# A nanobody against a Rhizobium/Agrobacterium phosphopantetheine-binding protein

The starting design is a nanobody that sits across a helical face and an adjoining loop of its target, a phosphopantetheine-binding protein from the Rhizobium/Agrobacterium group. Every structure and binding effect here is computed, and none is measured.

Target sequence: GYVAPEGAVEETLAAIWADLLRVERVGRHDNFFELGGHSLLAVRAVNRLASVFTIDVTLRSLFERPIMTDQAAYIEARLAISVAPSQGHREIEI

Starting design: QVQLQESGGGLVQAGSSLRLACAATGSHFIIIKRGWYRQAPGKQRGMVAIINVAGRTKYADSVKGRFTISRDNAKNTVYLQMNSLKPEDTATYYCHAEGISLEKNEFTLLDYWGQGTQVTVSS

Computed backbone of the complex, before any changes:
């Protein structure tokens, strides 16, 4: 059954997948490819996720982790490694 | 749309502490990064502390060990604990949120800023 996304990463992932796959909603246990995903949509999904989260997201990661919570965990692991300031507002040492 | 409201600024003596808070309100928006930036007269706005949704933080070198960013997701609020304040910390402090707008279903990454709160540290 449907289990709602938990937290910002899962909510974002679910929204992007739902938009690309043209489905009403994506739950924690849904599989990208079982919902109608294919190679072109997978490329679009990883590119959009990489852009939104400002991290590298590989196409391989989606094929290896097609369940929503598993892909979200991959993204969270990448986000836990580093964070960068907003463009143009880096620390200016005096 | 998201509105950010800072609080907790003021005038303090060197060595004192202050805690800034920034509450976010709004709809159709998913926040993925929060931060504090500051601008002193004649200077460019610069990063002080940032935190992403995974809890990873980064600090400006000038504040490391003295400032701590934290968040309360239930209150949609981010905090900056500022200890051992110095006159060079004097600035207008701006709260920042980076997030995904859902209004046009385009997933646009947008930056939101508060109006700023003044922190003045006297000798």
């Amino acid at each position: 059954g449907y289990v709602a996304p938990e937290g910002a990463v899962e909510e974002t992932l679910a929204a992007i997948w739902a938009d690309l796959l043209r489905v009403e909603r994506v739950g924690r246990h849904d599989n990208f490819f079982e919902l109608g995903g294919h190679s072109l949509l997978a490329v679009r999904a990883v590119n959009r996720l990489a852009s939104v989260f400002t991290i590298d997201v590989t196409l391989r990661s989606l094929f290896e982790r097609p369940i929503m919570t598993d892909q979200a965990a991959y993204i969270e692991a990448r986000l836990a490694i580093s964070v960068a300031p907003s463009q143009g507002h880096r620390e200016i040492e005096i | 749309q998201v509105q950010l409201q800072e609080s907790g600024g003021g005038l303090v003596q060197a060595g004192s502490s202050l805690r800034l808070a920034c509450a976010a309100t709004g709809s159709h928006f998913i926040i993925i990064k929060r931060g504090w930036y500051r601008q002193a007269p004649g200077k460019q706005r610069g990063m002080v502390a940032i935190i992403n949704v995974a809890g990873r933080t980064k600090y400006a070198d000038s504040v490391k060990g003295r400032f701590t960013i934290s968040r309360d997701n239930a209150k949609n609020t981010v905090y900056l604990q500022m200890n051992s304040l110095k006159p060079e910390d004097t600035a207008t402090y701006y709260c920042h949120a980076e997030g995904i707008s859902l209004e046009k279903n385009e997933f646009t990454l947008l930056d939101y800023w508060g109006q700023g709160t003044q922190v003045t540290v006297s000798s």

On the helical face, binder Ile30 rests against target Ala8, Glu11 and Thr12, binder Ile100 against target Thr12 and Val52, and binder Phe107 against target Ala15, Ile16, Asp19 and Arg48. CDR2 follows the target from Leu79 to Pro85, where a helix runs out into the loop. Farther along, the binder's framework residues Tyr37, Arg45 and Trp113 gather around target His89.

## Backbone hydrogen bonds and the CDR3 patch

Carrying K33R in CDR1, the modelled complex appears far less stable than the starting design. Binder Lys33 lies against target Val83 and hydrogen-bonds to the backbone of target Ala84. With arginine, no reliable pose emerges. The charge is unchanged, so the broader guanidinium group may simply not fit.

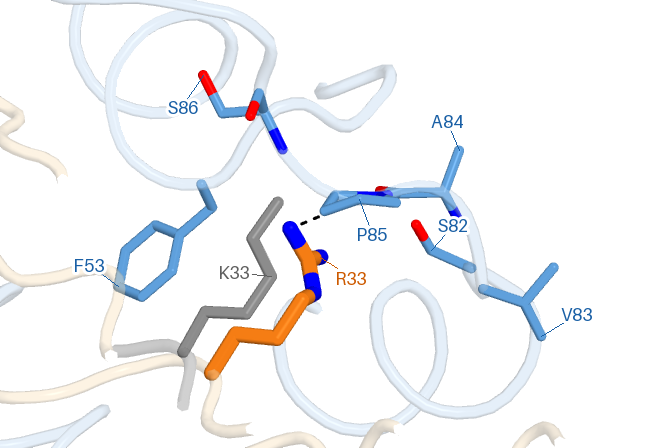
K33R near target Val83, Ala84 and Ser86, with the old side chain gray, the new one orange and target residues blue. Throughout, dashed lines are the polar contacts of just the one model drawn; the text counts only contacts that most of the models share.

Introducing N52E in CDR2 is predicted to lower binding sharply. Binder Asn52 hydrogen-bonds to the backbone of target Leu79 and touches target Val83, while the glutamate design cannot be placed with confidence. Glutamate is longer and lacks the amide's hydrogen-bond donor, either of which could matter.

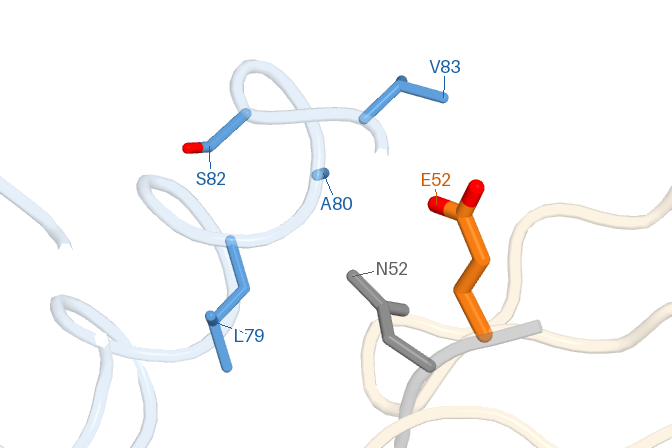
N52E beside target Leu79, Ala80, Ser82 and Val83.

The binder bearing I100L and F107D in CDR3 is predicted to fall far below the running best, still the start. The original side chains cover the helical face, and their replacements leave the pose uncertain. Putting a carboxylate near target Asp19 looks costly, but the two edits cannot be separated.

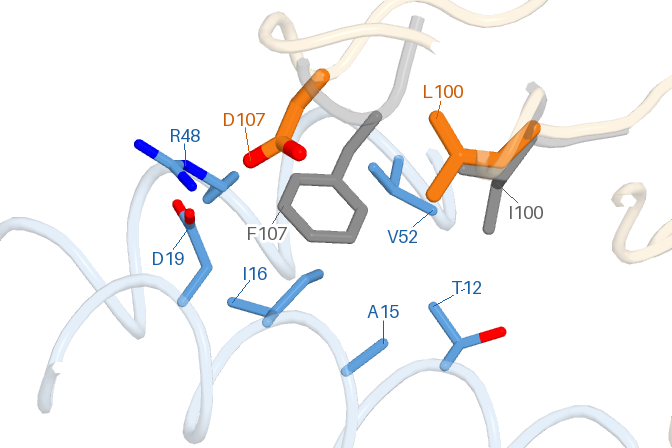
I100L and F107D laid onto the earlier pose, with target Thr12, Ala15, Asp19 and Val52.

## The end of the helix and the CDR1 edge

Carrying R56K in CDR2 and N105R in CDR3, the modelled complex appears more stable than the running best. Binder Lys56 keeps arginine's packing along target Ala80 to Val83, though the hydrogen bond to target Ile81's backbone goes. Binder residue 105 only grazes target Asp19 before and after, and binder Glu98 gains a hydrogen bond to target Ser86. Neither edit can take sole credit, and both are carried forward.

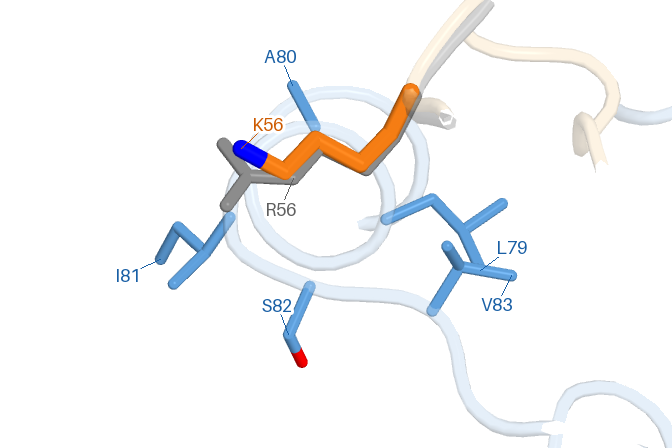
R56K alongside target Ala80, Ile81, Ser82 and Val83.

Introducing I30H in CDR1 is expected to lower binding greatly. Histidine keeps isoleucine's contact with target Glu11 but lets go of target Ala8 and Thr12, suggesting that this patch prefers an aliphatic side chain. Farther off, binder Arg45 loses target His89, and binder His96 its hydrogen bond to target Ser86.

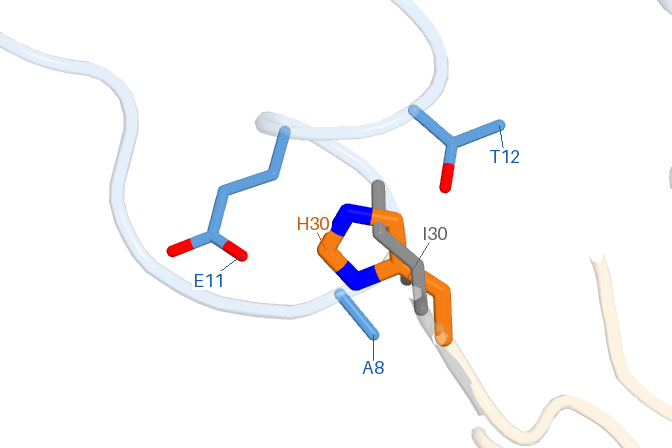
I30H facing target Ala8, Glu11 and Thr12.

The binder bearing I31L is predicted to outperform the running best, and the edit is kept. Either side chain merely brushes target Ala8, so direct contact does not explain the gain. The effect may be indirect: binder Val53 now reaches target Val9, and binder Asp61 no longer sits near the like-charged target Glu91.

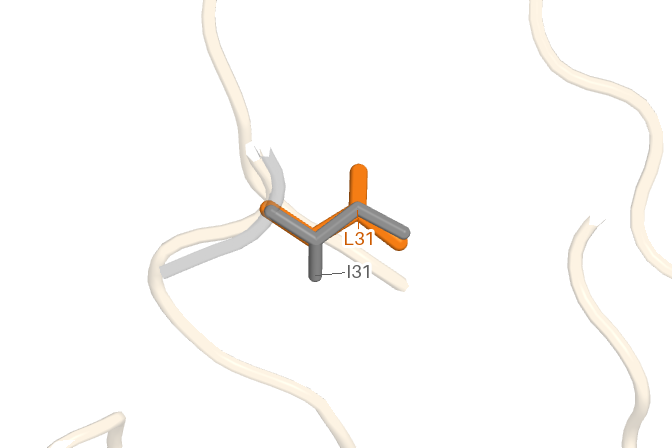
I31L, with no target residue near enough to draw.

Carrying K56S, the modelled complex appears less stable than the running best. Serine retains target Ala80 and Val83 but loses target Ile81 and Ser82. New contacts elsewhere, including a hydrogen bond from binder Asp111 to target Ser86, seem not to replace lysine's long aliphatic stem.

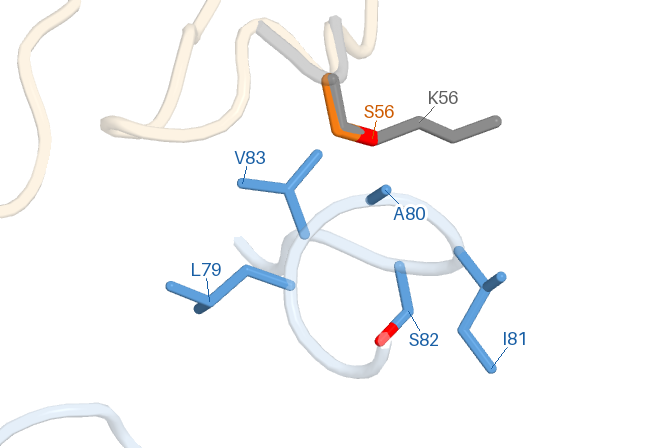
K56S next to the target stretch from Leau79 to Val83.

## The loop and the neighbouring hydrophobic surface

Introducing K33H with I50M is predicted to lower binding steeply. Binder His33 hydrogen-bonds to target Thr54, giving up lysine's contacts with target Val83, Ala84 and, in the running best, Ser86. In CDR2, Met50 keeps target Val83 and Pro85 but loses Ala84. The hold on the loop loosens at both sites, so either edit could be responsible.

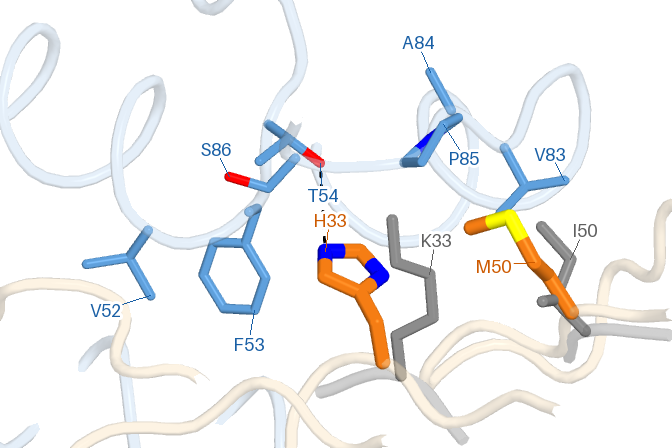
K33H and I50M among target Thr54, Val83, Ala84, Pro85 and Ser86.

The binder bearing I100R and L109I in CDR3 is predicted to underperform the running best by a wide margin. Binder Ile109 settles against target Val52, which leucine only skimmed. However, binder Arg100 hardly engages target Thr12 and Val52, where isoleucine was seated, and binder Ile30 also loses target Thr12. A charge on this largely nonpolar patch is a plausible cause, though it is not tested alone.

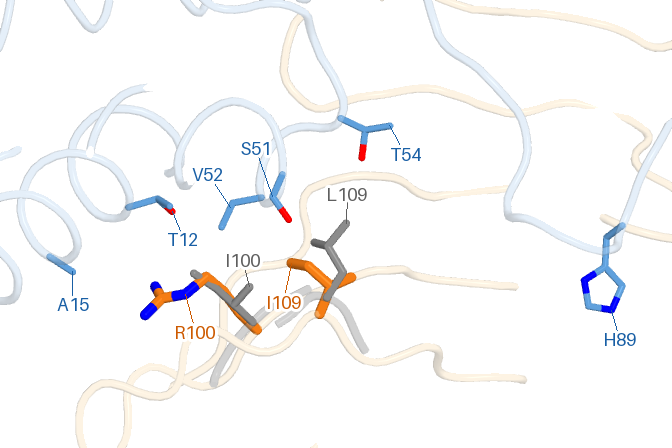
I100R and L109I with target Thr12, Ala15, Ser51 and Val52.

Carrying I32L in CDR1 and V53L in CDR2, the modelled complex appears much less stable than the running best. Binder residue 32 shifts from target Phe53, its partner in the running best, to target Val52. Binder Leu53 meets target Ala8 and Val9 just as valine did. These modest changes do not explain so large a drop.

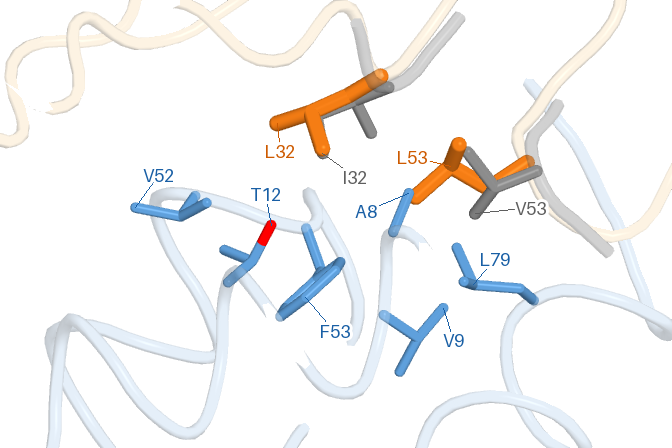
I32L and V53L near target Ala8, Val9, Val52 and Phe53.

Introducing V53W with R105Y is expected to lower binding drastically. In the running best, binder Val53 sits on target Ala8 and Val9, and binder Arg105 is modelled in a salt bridge with target Asp19. The edited design has no dependable pose. Tryptophan may crowd the helix and tyrosine cannot form the bridge, but their shares of the loss are unknown.

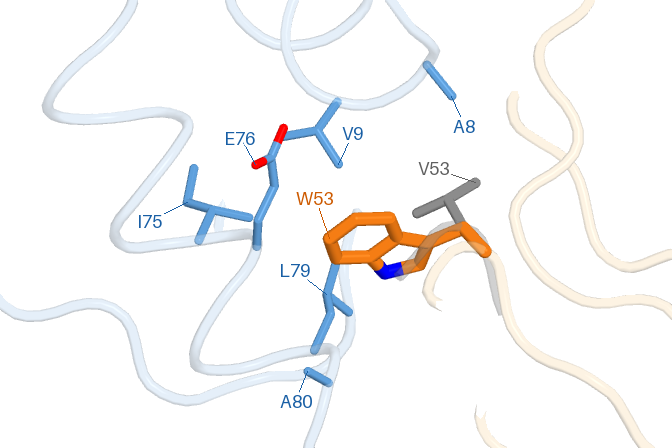
V53W beside target Ala8, Val9, Glu76 and Leu79.

The binder bearing K56F is predicted to do far worse than the running best. Binder Lys56 lies along target Ala80 to Val83, whereas phenylalanine yields no convincing placement. A rigid ring probably cannot follow this stretch as a flexible chain does.

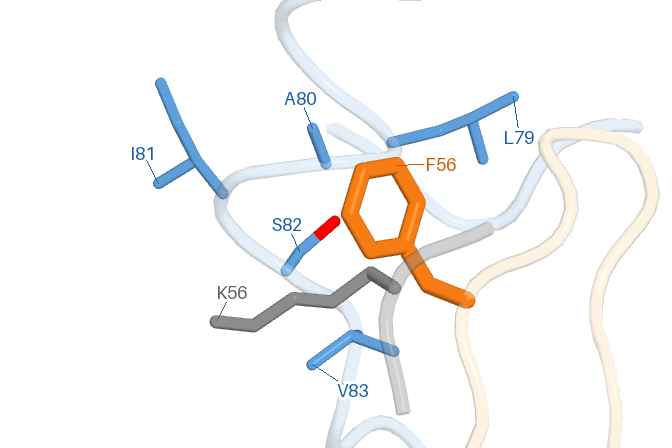
K56F alongside target Ala80, Ile81, Ser82 and Val83.

Carrying K56W, the modelled complex appears far less stable than the running best. Lysine's packing at the helix end again gives way to an unresolved pose. Taken with serine and phenylalanine, this suggests a need for reach and flexibility, and possibly positive charge.

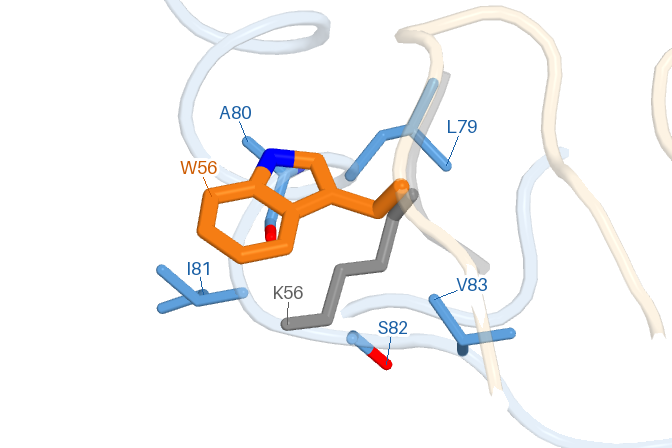
K56W by the target segment from Leu79 to Val83.

Introducing I32L alone is predicted to raise binding, and this design becomes the running best. Binder Leu32 spans target Val52 and Phe53, where isoleucine engaged only Phe53, so moving the branch point seems to improve the hydrophobic fit. It also implicates V53L in the earlier paired loss, either by itself or in combination with I32L.

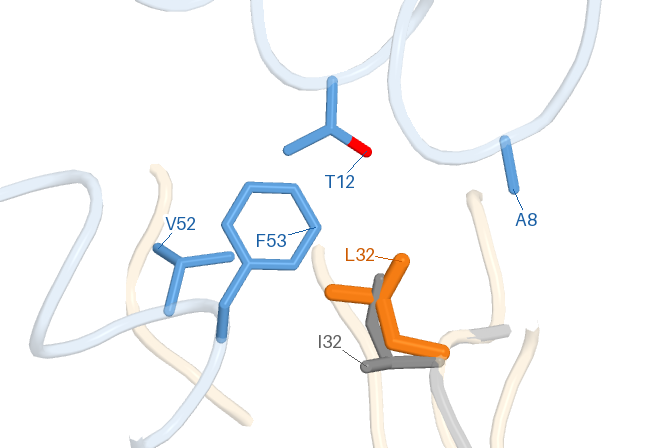
I32L with target Ala8, Thr12, Val52 and Phe53.

## Around CDR3 and CDR2

The binder bearing R105L is predicted to perform about like the running best, so arginine stays. Binder Arg105 now only skims target Asp19, and leucine finds no lasting contact. The salt bridge seen earlier therefore looks dispensable.

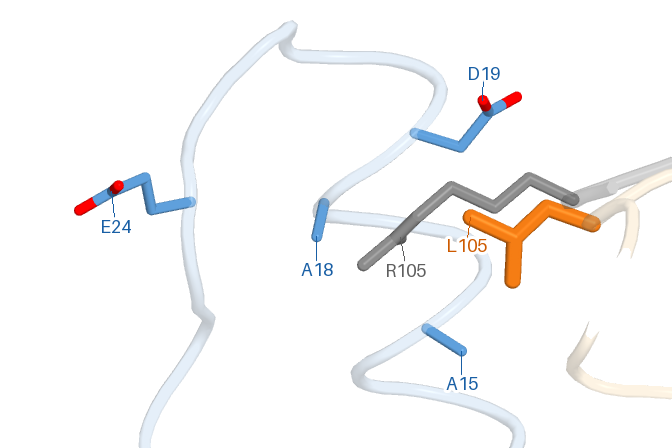
R105L near target Ala15, Ala18, Asp19 and Glu24.

Carrying E106G in CDR3, the modelled complex appears less stable than the running best. Binder Glu106 makes marginal contact with target Arg48, while glycine hydrogen-bonds to it through the backbone. A floppier loop or a lost charge attraction may outweigh that new bond.

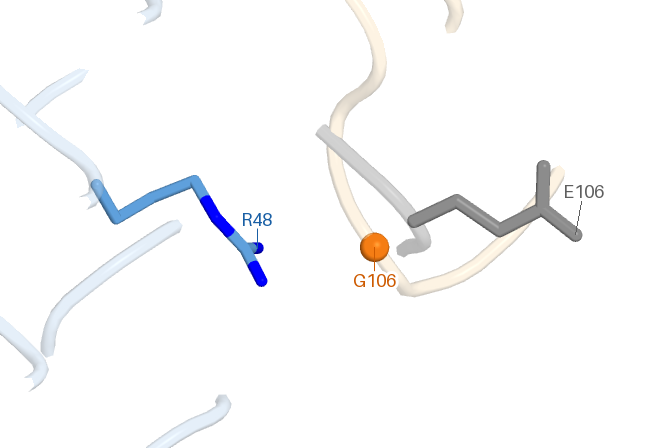
E106G opposite target Arg48.

Introducing I100F is expected to leave binding roughly intact, and isoleucine is retained. Phenylalanine covers target Thr12 and Val52 as isoleucine does. The site seems to accept a larger hydrophobic group without rewarding it.

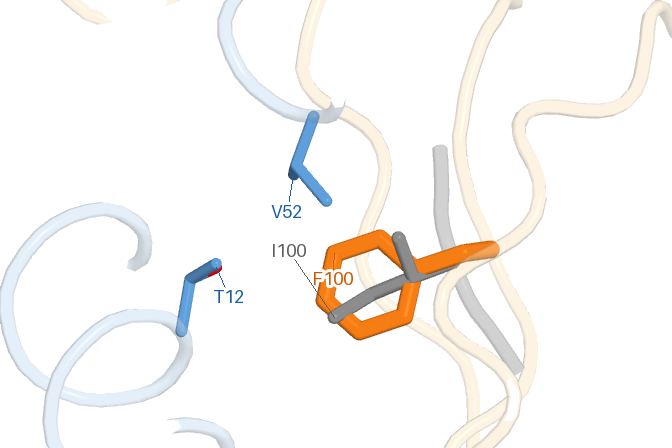
I100F against target Thr12 and Val52.

The binder bearing Y59F in CDR2 is predicted to roughly match the running best, which stays as it is. Binder Tyr59 hardly reaches target Glu91, and phenylalanine has no persistent partner, so the hydroxyl probably contributes little.

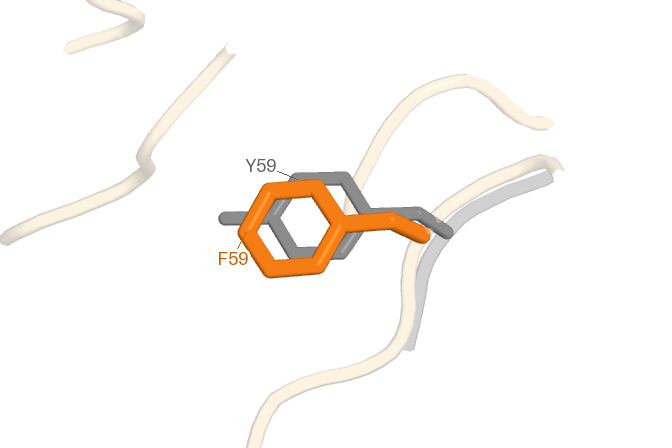
Y59F, with no target residue close enough to show.

Carrying N52S, the modelled complex appears far less stable than the running best. Binder Asn52 bonds to the backbone of target Leu79 and leans on target Val83, and with serine the pose becomes uncertain. Since glutamate also fares badly, the site probably needs asparagine's combination of length and hydrogen bonding.

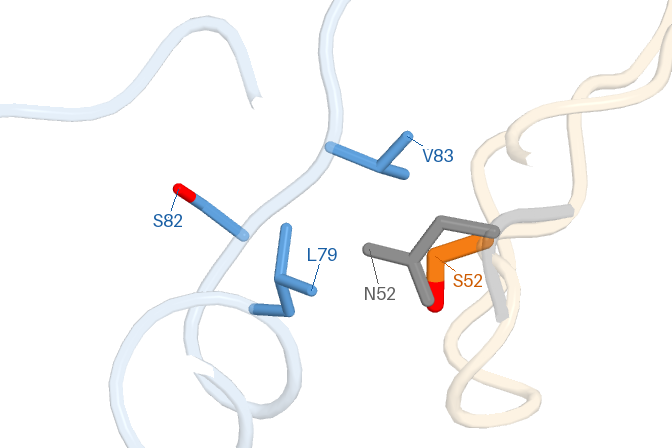
N52S laid onto the earlier pose, with target Leu79, Ser82 and Val83.

## The interface as a whole

The best design overall carries I31L, I32L, R56K and N105R. It is predicted to bind far better than the start, with a confidently modelled interface.

Final design: QVQLQESGGGLVQAGSSLRLACAATGSHFILLKRGWYRQAPGKQRGMVAIINVAGKTKYADSVKGRFTISRDNAKNTVYLQMNSLKPEDTATYYCHAEGISLEKREFTLLDYWGQGTQVTVSS

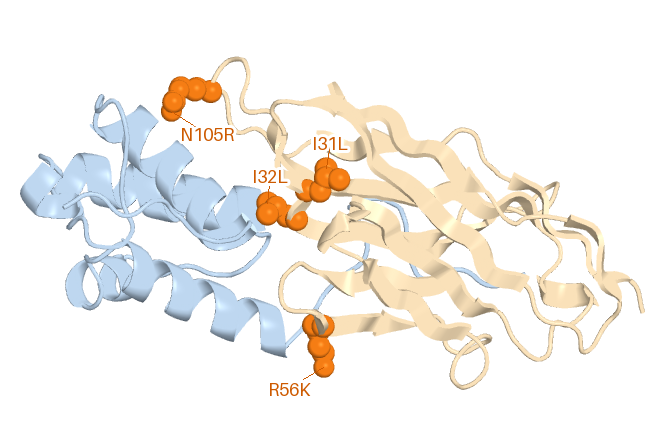
The final complex, with the target pale blue, the binder pale orange and side chains that differ from the start as orange spheres.

Along the target's Leu79 to Ser86, the predictions favor precise polar contacts supported by packing. Binder Lys33 and Asn52 bond to the target backbone, binder Ile50 covers target Val83 to Pro85, and a long, flexible lysine at binder position 56 follows the helix end. The final model also has binder Tyr37, His96 and Glu98 bonding to target Ser86 and the framework enclosing target His89, though no edit tests these residues.

On the helical face, the predictions favor fitted hydrophobic side chains on the binder: isoleucine at 30, leucine at 32 and at the peripheral 31, and isoleucine or phenylalanine at 100. Paired edits also argue for keeping the binder's small Val53 and aromatic Phe107. Binder positions 59 and 105 look more forgiving.

They disfavor replacing binder Lys33 or Asn52, even conservatively, along with histidine at 30, serine or an aromatic ring at 56, and glycine at 106. Less certainly, they also weigh against putting a charge at binder position 100 or 107.